The starting design is a 64-residue helical minibinder set against the bacterial AroM protein.

Target sequence: MKKKIGAITIGQSPRTDVVPEIKAVVGNNIEILEAGALDGLTKDEIDRFIIEKDDYILVSKLRDGSSVKFAERNILERLQKCIYELEDNGAEIIVFICTGCFPDVFKSRKLLIYPQKILHSVVPKISNNKIGIFTPVKDQIKQCYEKWSESGKHIEVVSASPYGDIDKIREAAFSMKEKDVDIIVMDCIGYNMKMKVMVREITGKPVILPRTLVGRIVAEMFD

Starting binder sequence: RRPTFDELFQESDELEELAHEFAREFFAELRRDGDGAYFRSSRRARARRFDRALDAFMRRKGRY

Here is the predicted structure of the unmutated complex.
């Protein structure tokens, strides 16, 4: 009998660009139930969200392949509904497939697994000096410096979208190579294994890929 | 009107590099000074402090 876990996207489910790579790591004995904060919304409805100065910015791919940018504040109530839906459908744990920083406002009868908390607890303890961070868009660079600087380590940030031209990832990797970091985090669930391999080969540095890290943590809990 | 931090990344490669330099220095100095108050303060208060520091940095660089 398969264990069921819930996976919440801040965008639209199913994340056919993400979940297959996670499932490859967790194995066949786990069923992944998905829910998305933007499920049922059109791009026009999402584009009407108001982003205030200094909101935490999220970026996601929609079901139609387009990208959207919005404030975390716009979707907190919807994320809570996703949690309830996943609980009702038999999820034993619930994982956010997003590296965003979320406020401590969610209620759940199940463990809520936040990749951001895992990354920020682990990566600074591995790094001896400088952490390199890939973030999707330039609008996220300030928040990226701010969130990772709480780690007590020096932070180098480059931006390149996981949803655009792969050559932008290559260019960003060459830029990161010159920054003398000792570990790299591709700080979005949208980055995939092909991009991780490219960045590791160009920079010669260890690379943490959040989507597969999440998978390994789930596998550890249930294997 | 002076560009915001985010707008610097859209202006030129030179300004983008200065924006990165500023952010690295700003957050590194906060930690060296033991300024946990910044990270505990409201979102608006952090933004005001960041913006004032950016303005001072850019004036020192001769860009304002």
């Amino acid at each position: 009998m398969k264990k069921k876990i819930g996976a919440i996207t801040i965008g639209q489910s199913p994340r056919t660009d993400v979940v297959p790579e996670i499932k490859a790591v967790v194995g066949n004995n786990i069923e992944i139930l998905e829910a998305g904060a933007l499920d049922g919304l059109t791009k026009d409805e999402i584009d009407r969200f108001i982003i205030e100065k200094d909101d935490y910015i999220l970026v996601s791919k929609l079901r139609d392949g387009s990208s959207v940018k919005f404030a975390e504040r716009n979707i907190l109530e919807r994320l809570q509904k996703c949690i309830y839906e996943l609980e009702d459908n038999g999820a034993e744990i619930i994982v956010f497939i997003c590296t965003g920083c979320f406020p401590d406002v969610f209620k759940s009868r199940k463990l809520l697994i936040y990749p951001q908390k895992i990354l920020h607890s682990v990566v600074p303890k591995i790094s001896n000096n400088k952490i390199g961070i890939f973030t999707p868009v330039k609008d996220q660079i300030k928040q990226c410096y701010e969130k990772w600087s709480e780690s007590g380590k020096h932070i180098e940030v480059v931006s390149a979208s996981p949803y655009g031209d792969i050559d932008k990832i290559r260019e960003a990797a060459f830029s990161m190579k010159e920054k003398d970091v000792d570990i790299i985090v591709m700080d979005c669930i949208g980055y995939n294994m092909k991009m991780k391999v490219m960045v590791r080969e160009i920079t010669g540095k260890p690379v943490i890929l959040p989507r597969t890290l999440v998978g390994r943590i789930v596998a550890e809990m249930f294997d | 009107r002076r560009p915001t931090f985010d707008e610097l990344f859209q202006e030129s490669d030179e300004l983008e590099e200065l924006a990165h330099e500023f952010a690295r220095e700003f957050f590194a100095e906060l930690r060296r000074d033991g300024d946990g108050a910044y990270f505990r303060s409201s979102r608006r208060a952090r933004a005001r402090r960041f913006d004032r520091a950016l303005d001072a940095f850019m004036r020192r660089k001769g860009r304002y």

The binder's second helix lies along a target helix, placing His20, Ala23, Arg24 and Phe27 around target Tyr145. Its first helix meets target Lys138, Ile141 and Lys142, its third meets target Glu146 and Glu150, and its fourth reaches the target loop from Lys53 to Asp55. All structures and binding effects described here are computed, and none has been tested by experiment. Each mutation is made in the working design, the best binder so far.

The first design carries p.Phe27Asn/p.Arg31His. Binder Phe27 rests against target Tyr145, Glu146 and Ser149, while Arg31 touches target Gly152 and hydrogen-bonds to the Lys153 backbone. The calculation strongly disfavors the pair. No reliable binding pose emerges, and the two mutations' effects cannot be separated.

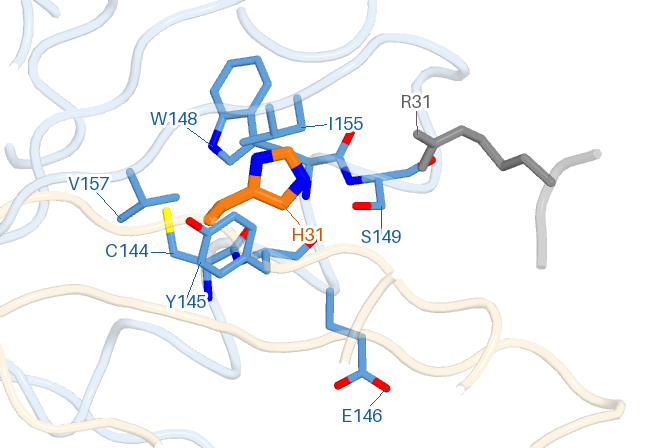
Overlay of p.Arg31His on the earlier pose near target Tyr145 and Ser149, with the old side chain gray, the new one orange and target residues blue. The close-ups each come from a single predicted structure, whose polar contacts are dashed; only those that persist from model to model count as bonds in the text.

Next, p.Phe27Ser alone replaces the ring covering target Tyr145, Glu146 and Ser149. Predicted binding is far weaker. The binder has no dependable placement, probably because a small polar side chain cannot cover that stretch of helix.

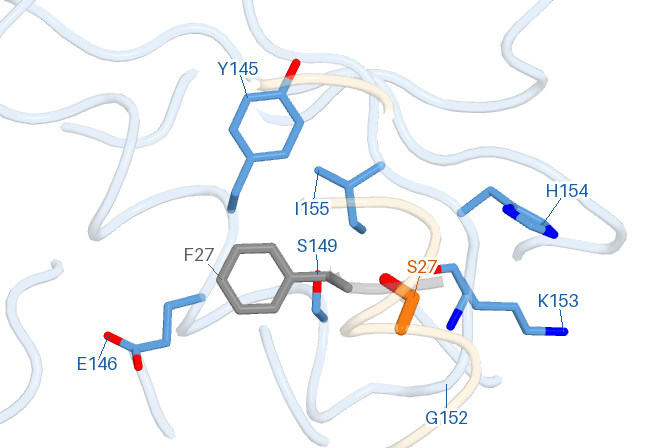
Overlay of p.Phe27Ser on the earlier pose, with target Tyr145, Glu146 and Ser149.

In the first helix, p.Phe9Leu changes a residue that contacts target Lys138 and Ile141. This design comes out ahead in the prediction and becomes the working design. Leu9 keeps the Ile141 contact and a backbone hydrogen bond to Lys138. Binder Gln10 gains a hydrogen bond to target Asp139, and binder His20 now nestles against target Tyr145 and Val157, suggesting that the smaller leucine lets its neighbors settle closer.

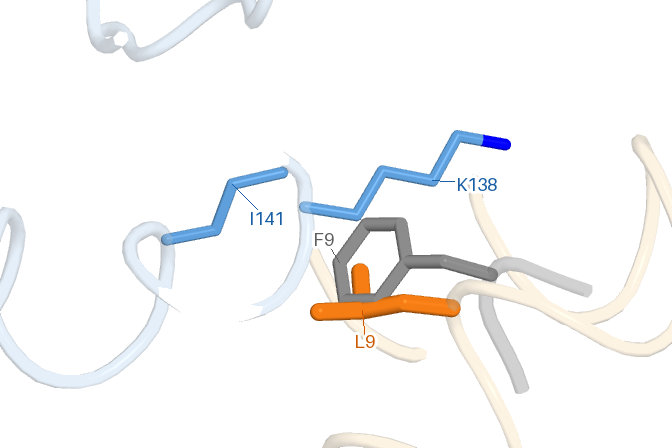
The p.Phe9Leu site with target Lys138 and Ile141.

With p.Asp6Arg/p.Phe50Tyr, the binder changes an aspartate that grazes target Lys138, Asp139 and Lys142, and a ring lying against Lys142. It scores below the working design. Arg6 hydrogen-bonds to the target backbone at Lys53, Asp55 and Asp139, and Tyr50 stays on Lys142, but binder His20 loses target Val157. The new bonds may come at the cost of fit elsewhere, though neither mutation is isolated.

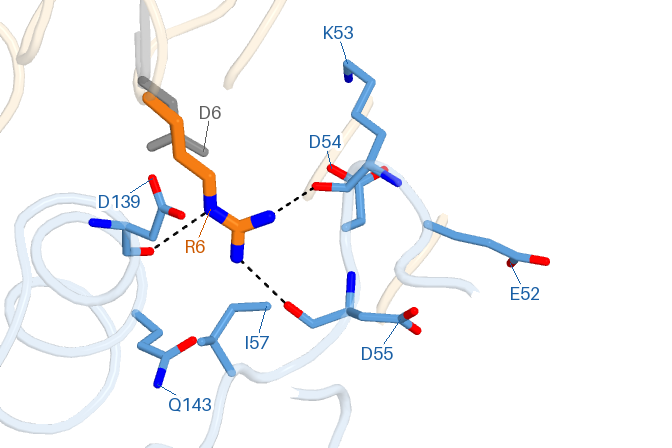
The p.Asp6Arg site with target Lys53, Asp55, Ile57 and Asp139.

The mutation p.Gly36Thr alters a third-helix glycine that has no lasting contact with the target. The design falls far behind in the prediction and lacks a trustworthy pose. Contacts do not explain this; a branched side chain may disturb the binder's own fold.

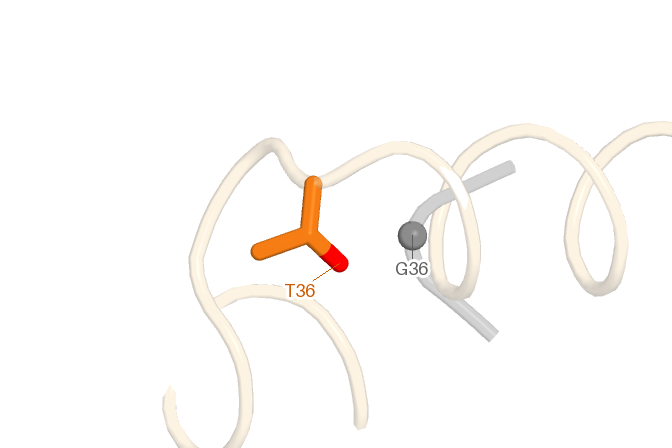
Overlay of p.Gly36Thr on the earlier pose, with no target residue near enough to draw.

Binder Arg31 now lies along target Gly152, Lys153 and His154, hydrogen-bonding to the latter two, and p.Arg31Val replaces it. The result is expected to be a much weaker binder. Its placement is uncertain, plausibly because valine has neither the reach nor the polar groups to hold that loop.

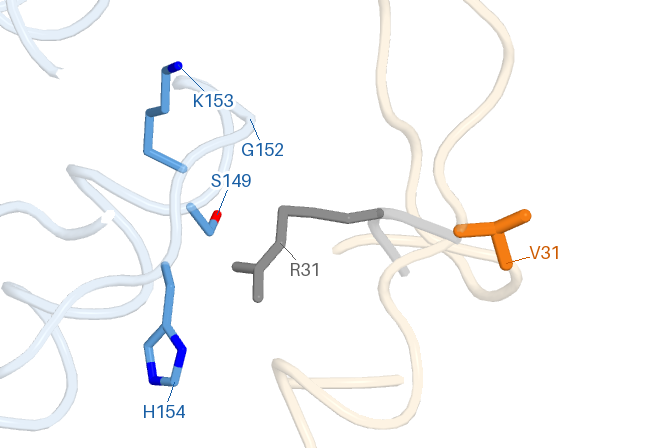
The p.Arg31Val site with target Gly152, Lys153 and His154.

The next mutation, p.His20Ala, acts on a ring that touches target Ile141, Tyr145 and Val157 and hydrogen-bonds to Tyr145. It is heavily disfavored by the calculation. Ala20 only brushes the target, and binder Arg31 and Phe39 lose some packing too. Histidine's combination of bulk and hydrogen bonding seems to help seat the wider interface.

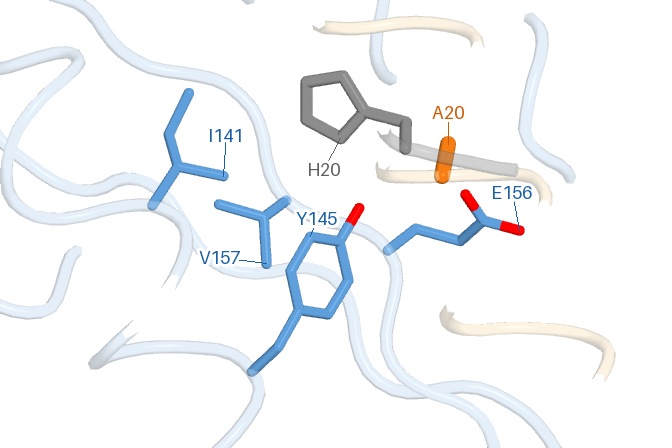
The p.His20Ala site with target Ile141, Tyr145 and Val157.

In the fourth helix, p.Arg43Leu replaces a hydrogen-bond donor to the backbone of target Asp54. This design scores far below the working design, and no pose is well supported. Leucine's side chain cannot make that bond and probably suits the acidic loop poorly.

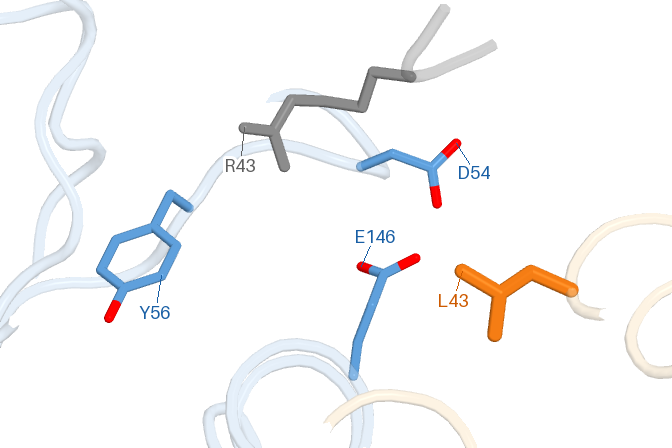
Overlay of p.Arg43Leu on the earlier pose, with target Asp54, Tyr56 and Glu146.

The pair p.Phe27His/p.Arg31Thr changes the ring on target Tyr145, Glu146 and Ser149 and the arginine along target Gly152 to His154. Predicted binding is much weaker, with no settled pose. Histidine is more polar than phenylalanine and threonine much shorter than arginine, so either could be responsible.

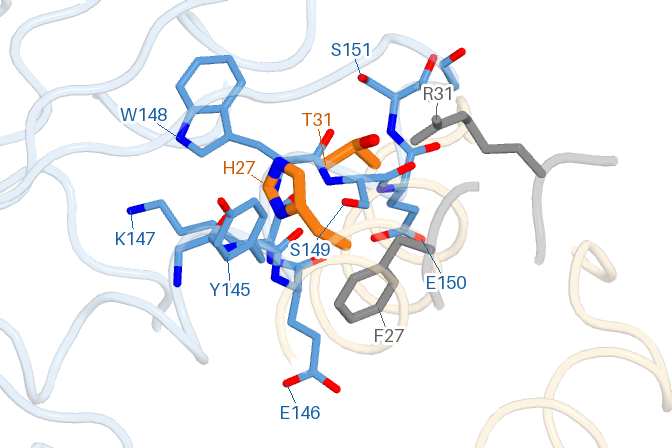
Overlay of p.Phe27His/p.Arg31Thr on the earlier pose, with target Tyr145, Glu146, Ser149 and Gly152.

In p.Asp33Arg/p.Ser41Ala, neither original residue touches the target consistently. The calculation favors the pair, and both join Leu9 in the working design. The new residues also make no persistent contact, so the interface offers no explanation. An effect on the binder's fold or overall charge is possible, from either mutation.

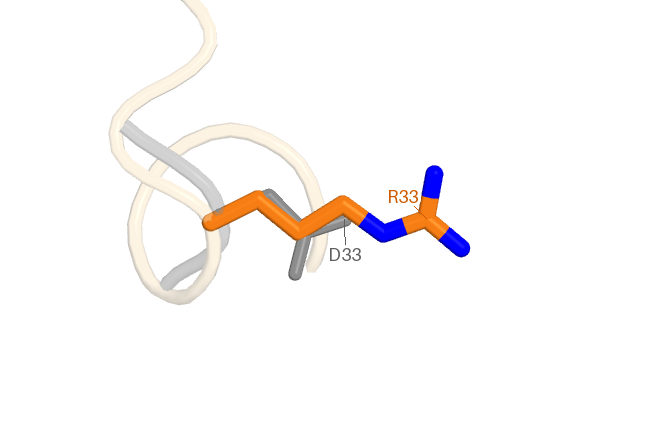
The p.Asp33Arg site, with no target residue near enough to draw.

Another design carries p.Arg24Tyr/p.Phe39Asn. Binder Arg24 leans on target Tyr145 and forms a salt bridge with Glu156, while binder Phe39 covers target Glu146, Ser149 and Glu150. It comes out behind in the prediction. Tyr24 touches target Tyr145 and His154 without the salt bridge, Asn39 disengages, and binder Gln10 loses its hold on target Lys138 and Asp139. Losing the Phe39 ring may matter, but it is not tested alone.

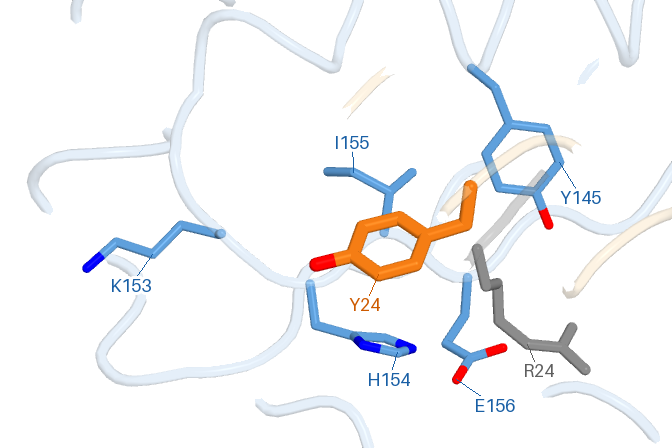
The p.Arg24Tyr site with target Tyr145, His154 and Glu156.

Binder Ala47 sits against target Asp54, and p.Ala47Gln lengthens its side chain. The design is expected to bind far more weakly. It cannot be placed with confidence, perhaps because glutamine is too long for the space beside the loop.

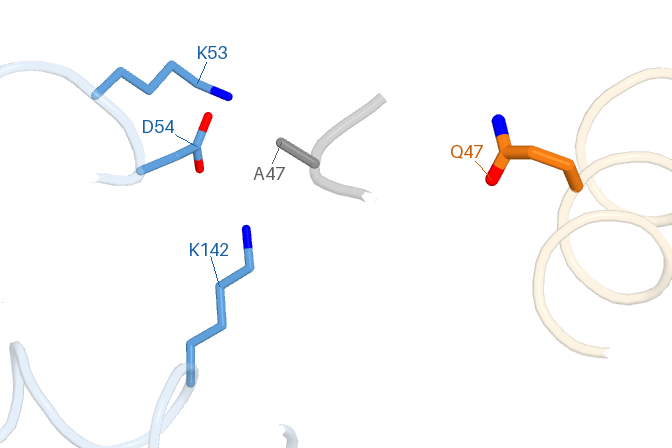
Overlay of p.Ala47Gln on the earlier pose, with target Lys53, Asp54 and Lys142.

With p.Phe50Val, a small branched group replaces the ring on target Lys142. This scores below the working design. Val50 hardly reaches the lysine, and new packing of binder Arg46 on target Glu146 apparently does not make up for the lost surface.

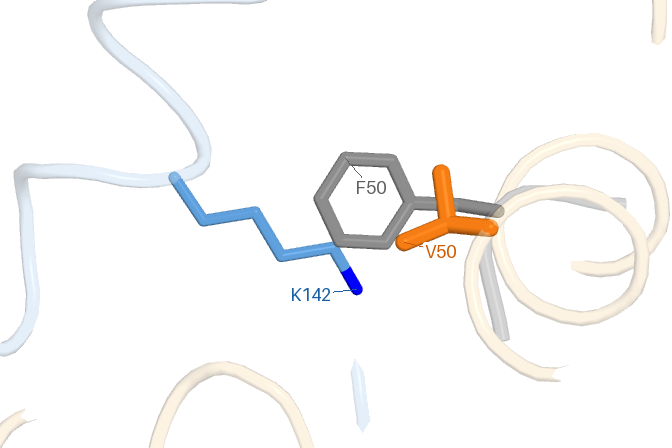
The p.Phe50Val site with target Lys142.

The pair p.Glu29Asp/p.Ala47Asp changes a glutamate with no regular target contact and the alanine beside target Asp54. Predicted binding is about the same, so the working design stands. Asp47 forms a salt bridge with target Lys142, which may offset the cost of placing an acid near Asp54. Position 47 thus appears to tolerate some side chains larger than alanine.

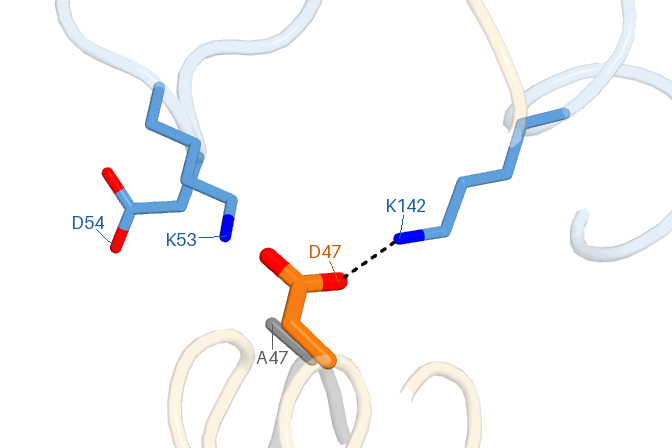
The p.Ala47Asp site with target Lys53, Asp54 and Lys142.

In p.Asp6Ser/p.Arg24Glu, the original aspartate skims target Asp139 and Lys142, and the arginine contacts target Tyr145 and Glu156 while lying near Lys179. The design comes out level in the prediction and is not kept. Ser6 hydrogen-bonds to Asp139, while Glu24 stays on Tyr145 but faces the like charge of Glu156. A gain and a loss may cancel, or the Arg24 salt bridge may contribute little.

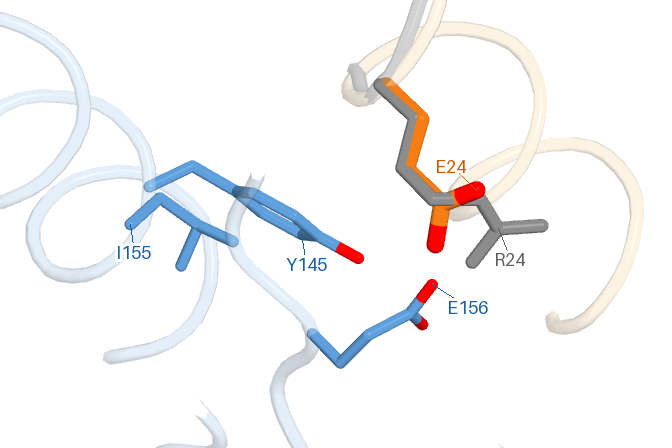
The p.Arg24Glu site with target Tyr145, Ile155 and Glu156.

The mutations p.Phe27Leu/p.Tyr38Lys replace two rings that touch target Glu146, with Tyr38 also hydrogen-bonding to it. The calculation strongly disfavors this design and finds no convincing pose. Although leucine is hydrophobic and lysine could pair with glutamate, flat aromatic surface seems to matter at one or both positions.

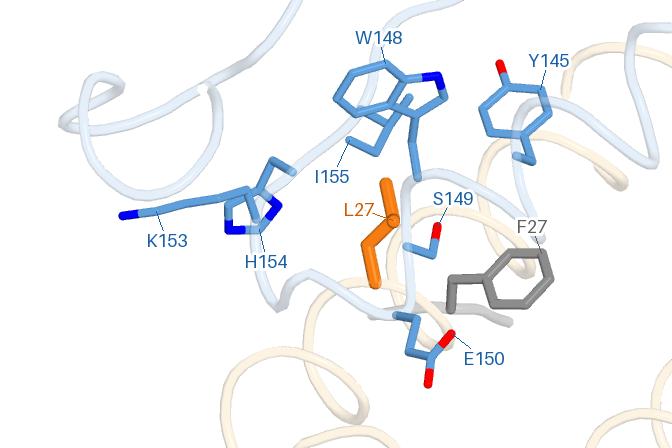
Overlay of p.Phe27Leu on the earlier pose, with target Tyr145, Trp148 and Ser149.

With p.Phe50Trp, a larger ring replaces the one against target Lys142. Predicted binding is stronger, and the mutation enters the working design. Trp50 lies on the same lysine, and its broad face probably covers more of the lysine's hydrocarbon chain. That fits the decline with valine; the tyrosine result is clouded by its accompanying mutation.

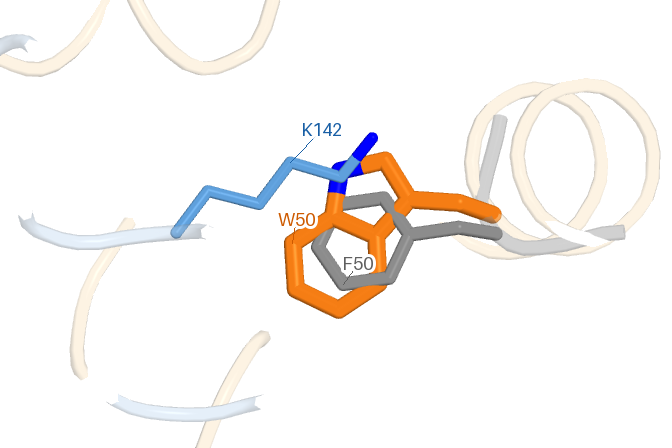
The p.Phe50Trp site with target Lys142.

The best design overall carries p.Phe9Leu/p.Asp33Arg/p.Ser41Ala/p.Phe50Trp. It is expected to be a much stronger binder than the start, and its interface is modeled with confidence.

Final binder sequence: RRPTFDELLQESDELEELAHEFAREFFAELRRRGDGAYFRASRRARARRWDRALDAFMRRKGRY

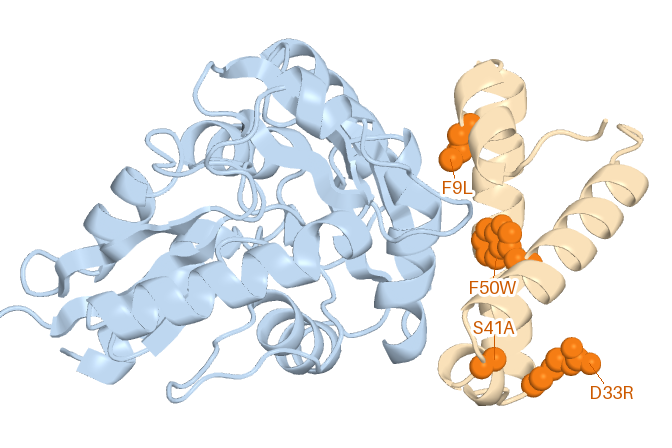
The final complex, with the target pale blue, the binder pale orange and side chains that differ from the start as orange spheres.

The predictions favor a binder that covers the target helix from Lys138 to Glu150 with rings: a hydrogen-bonding histidine at position 20 and phenylalanine at 27 around target Tyr145, and tryptophan at 50 on target Lys142. Binder Tyr38 and Phe39 also look worth keeping, although each is changed only in a pair. Bigger is not always favored, since leucine is preferred to phenylalanine at position 9.

At the edges, the predictions favor long hydrogen-bond donors, with binder Arg31 and Arg43 reaching the backbone of target Lys153 and Asp54. Binder Glu16, Arg46 and Asp51 form salt bridges with target Lys138, Glu146 and Lys53, respectively, but their importance is untested. Binder Arg33 and Ala41 are favored together without lasting target contact, and position 24 shows some tolerance. The changes to avoid are shrinking the rings at 20, 27 or 50, putting aliphatic side chains at 31 or 43, and introducing threonine at 36 or glutamine at 47.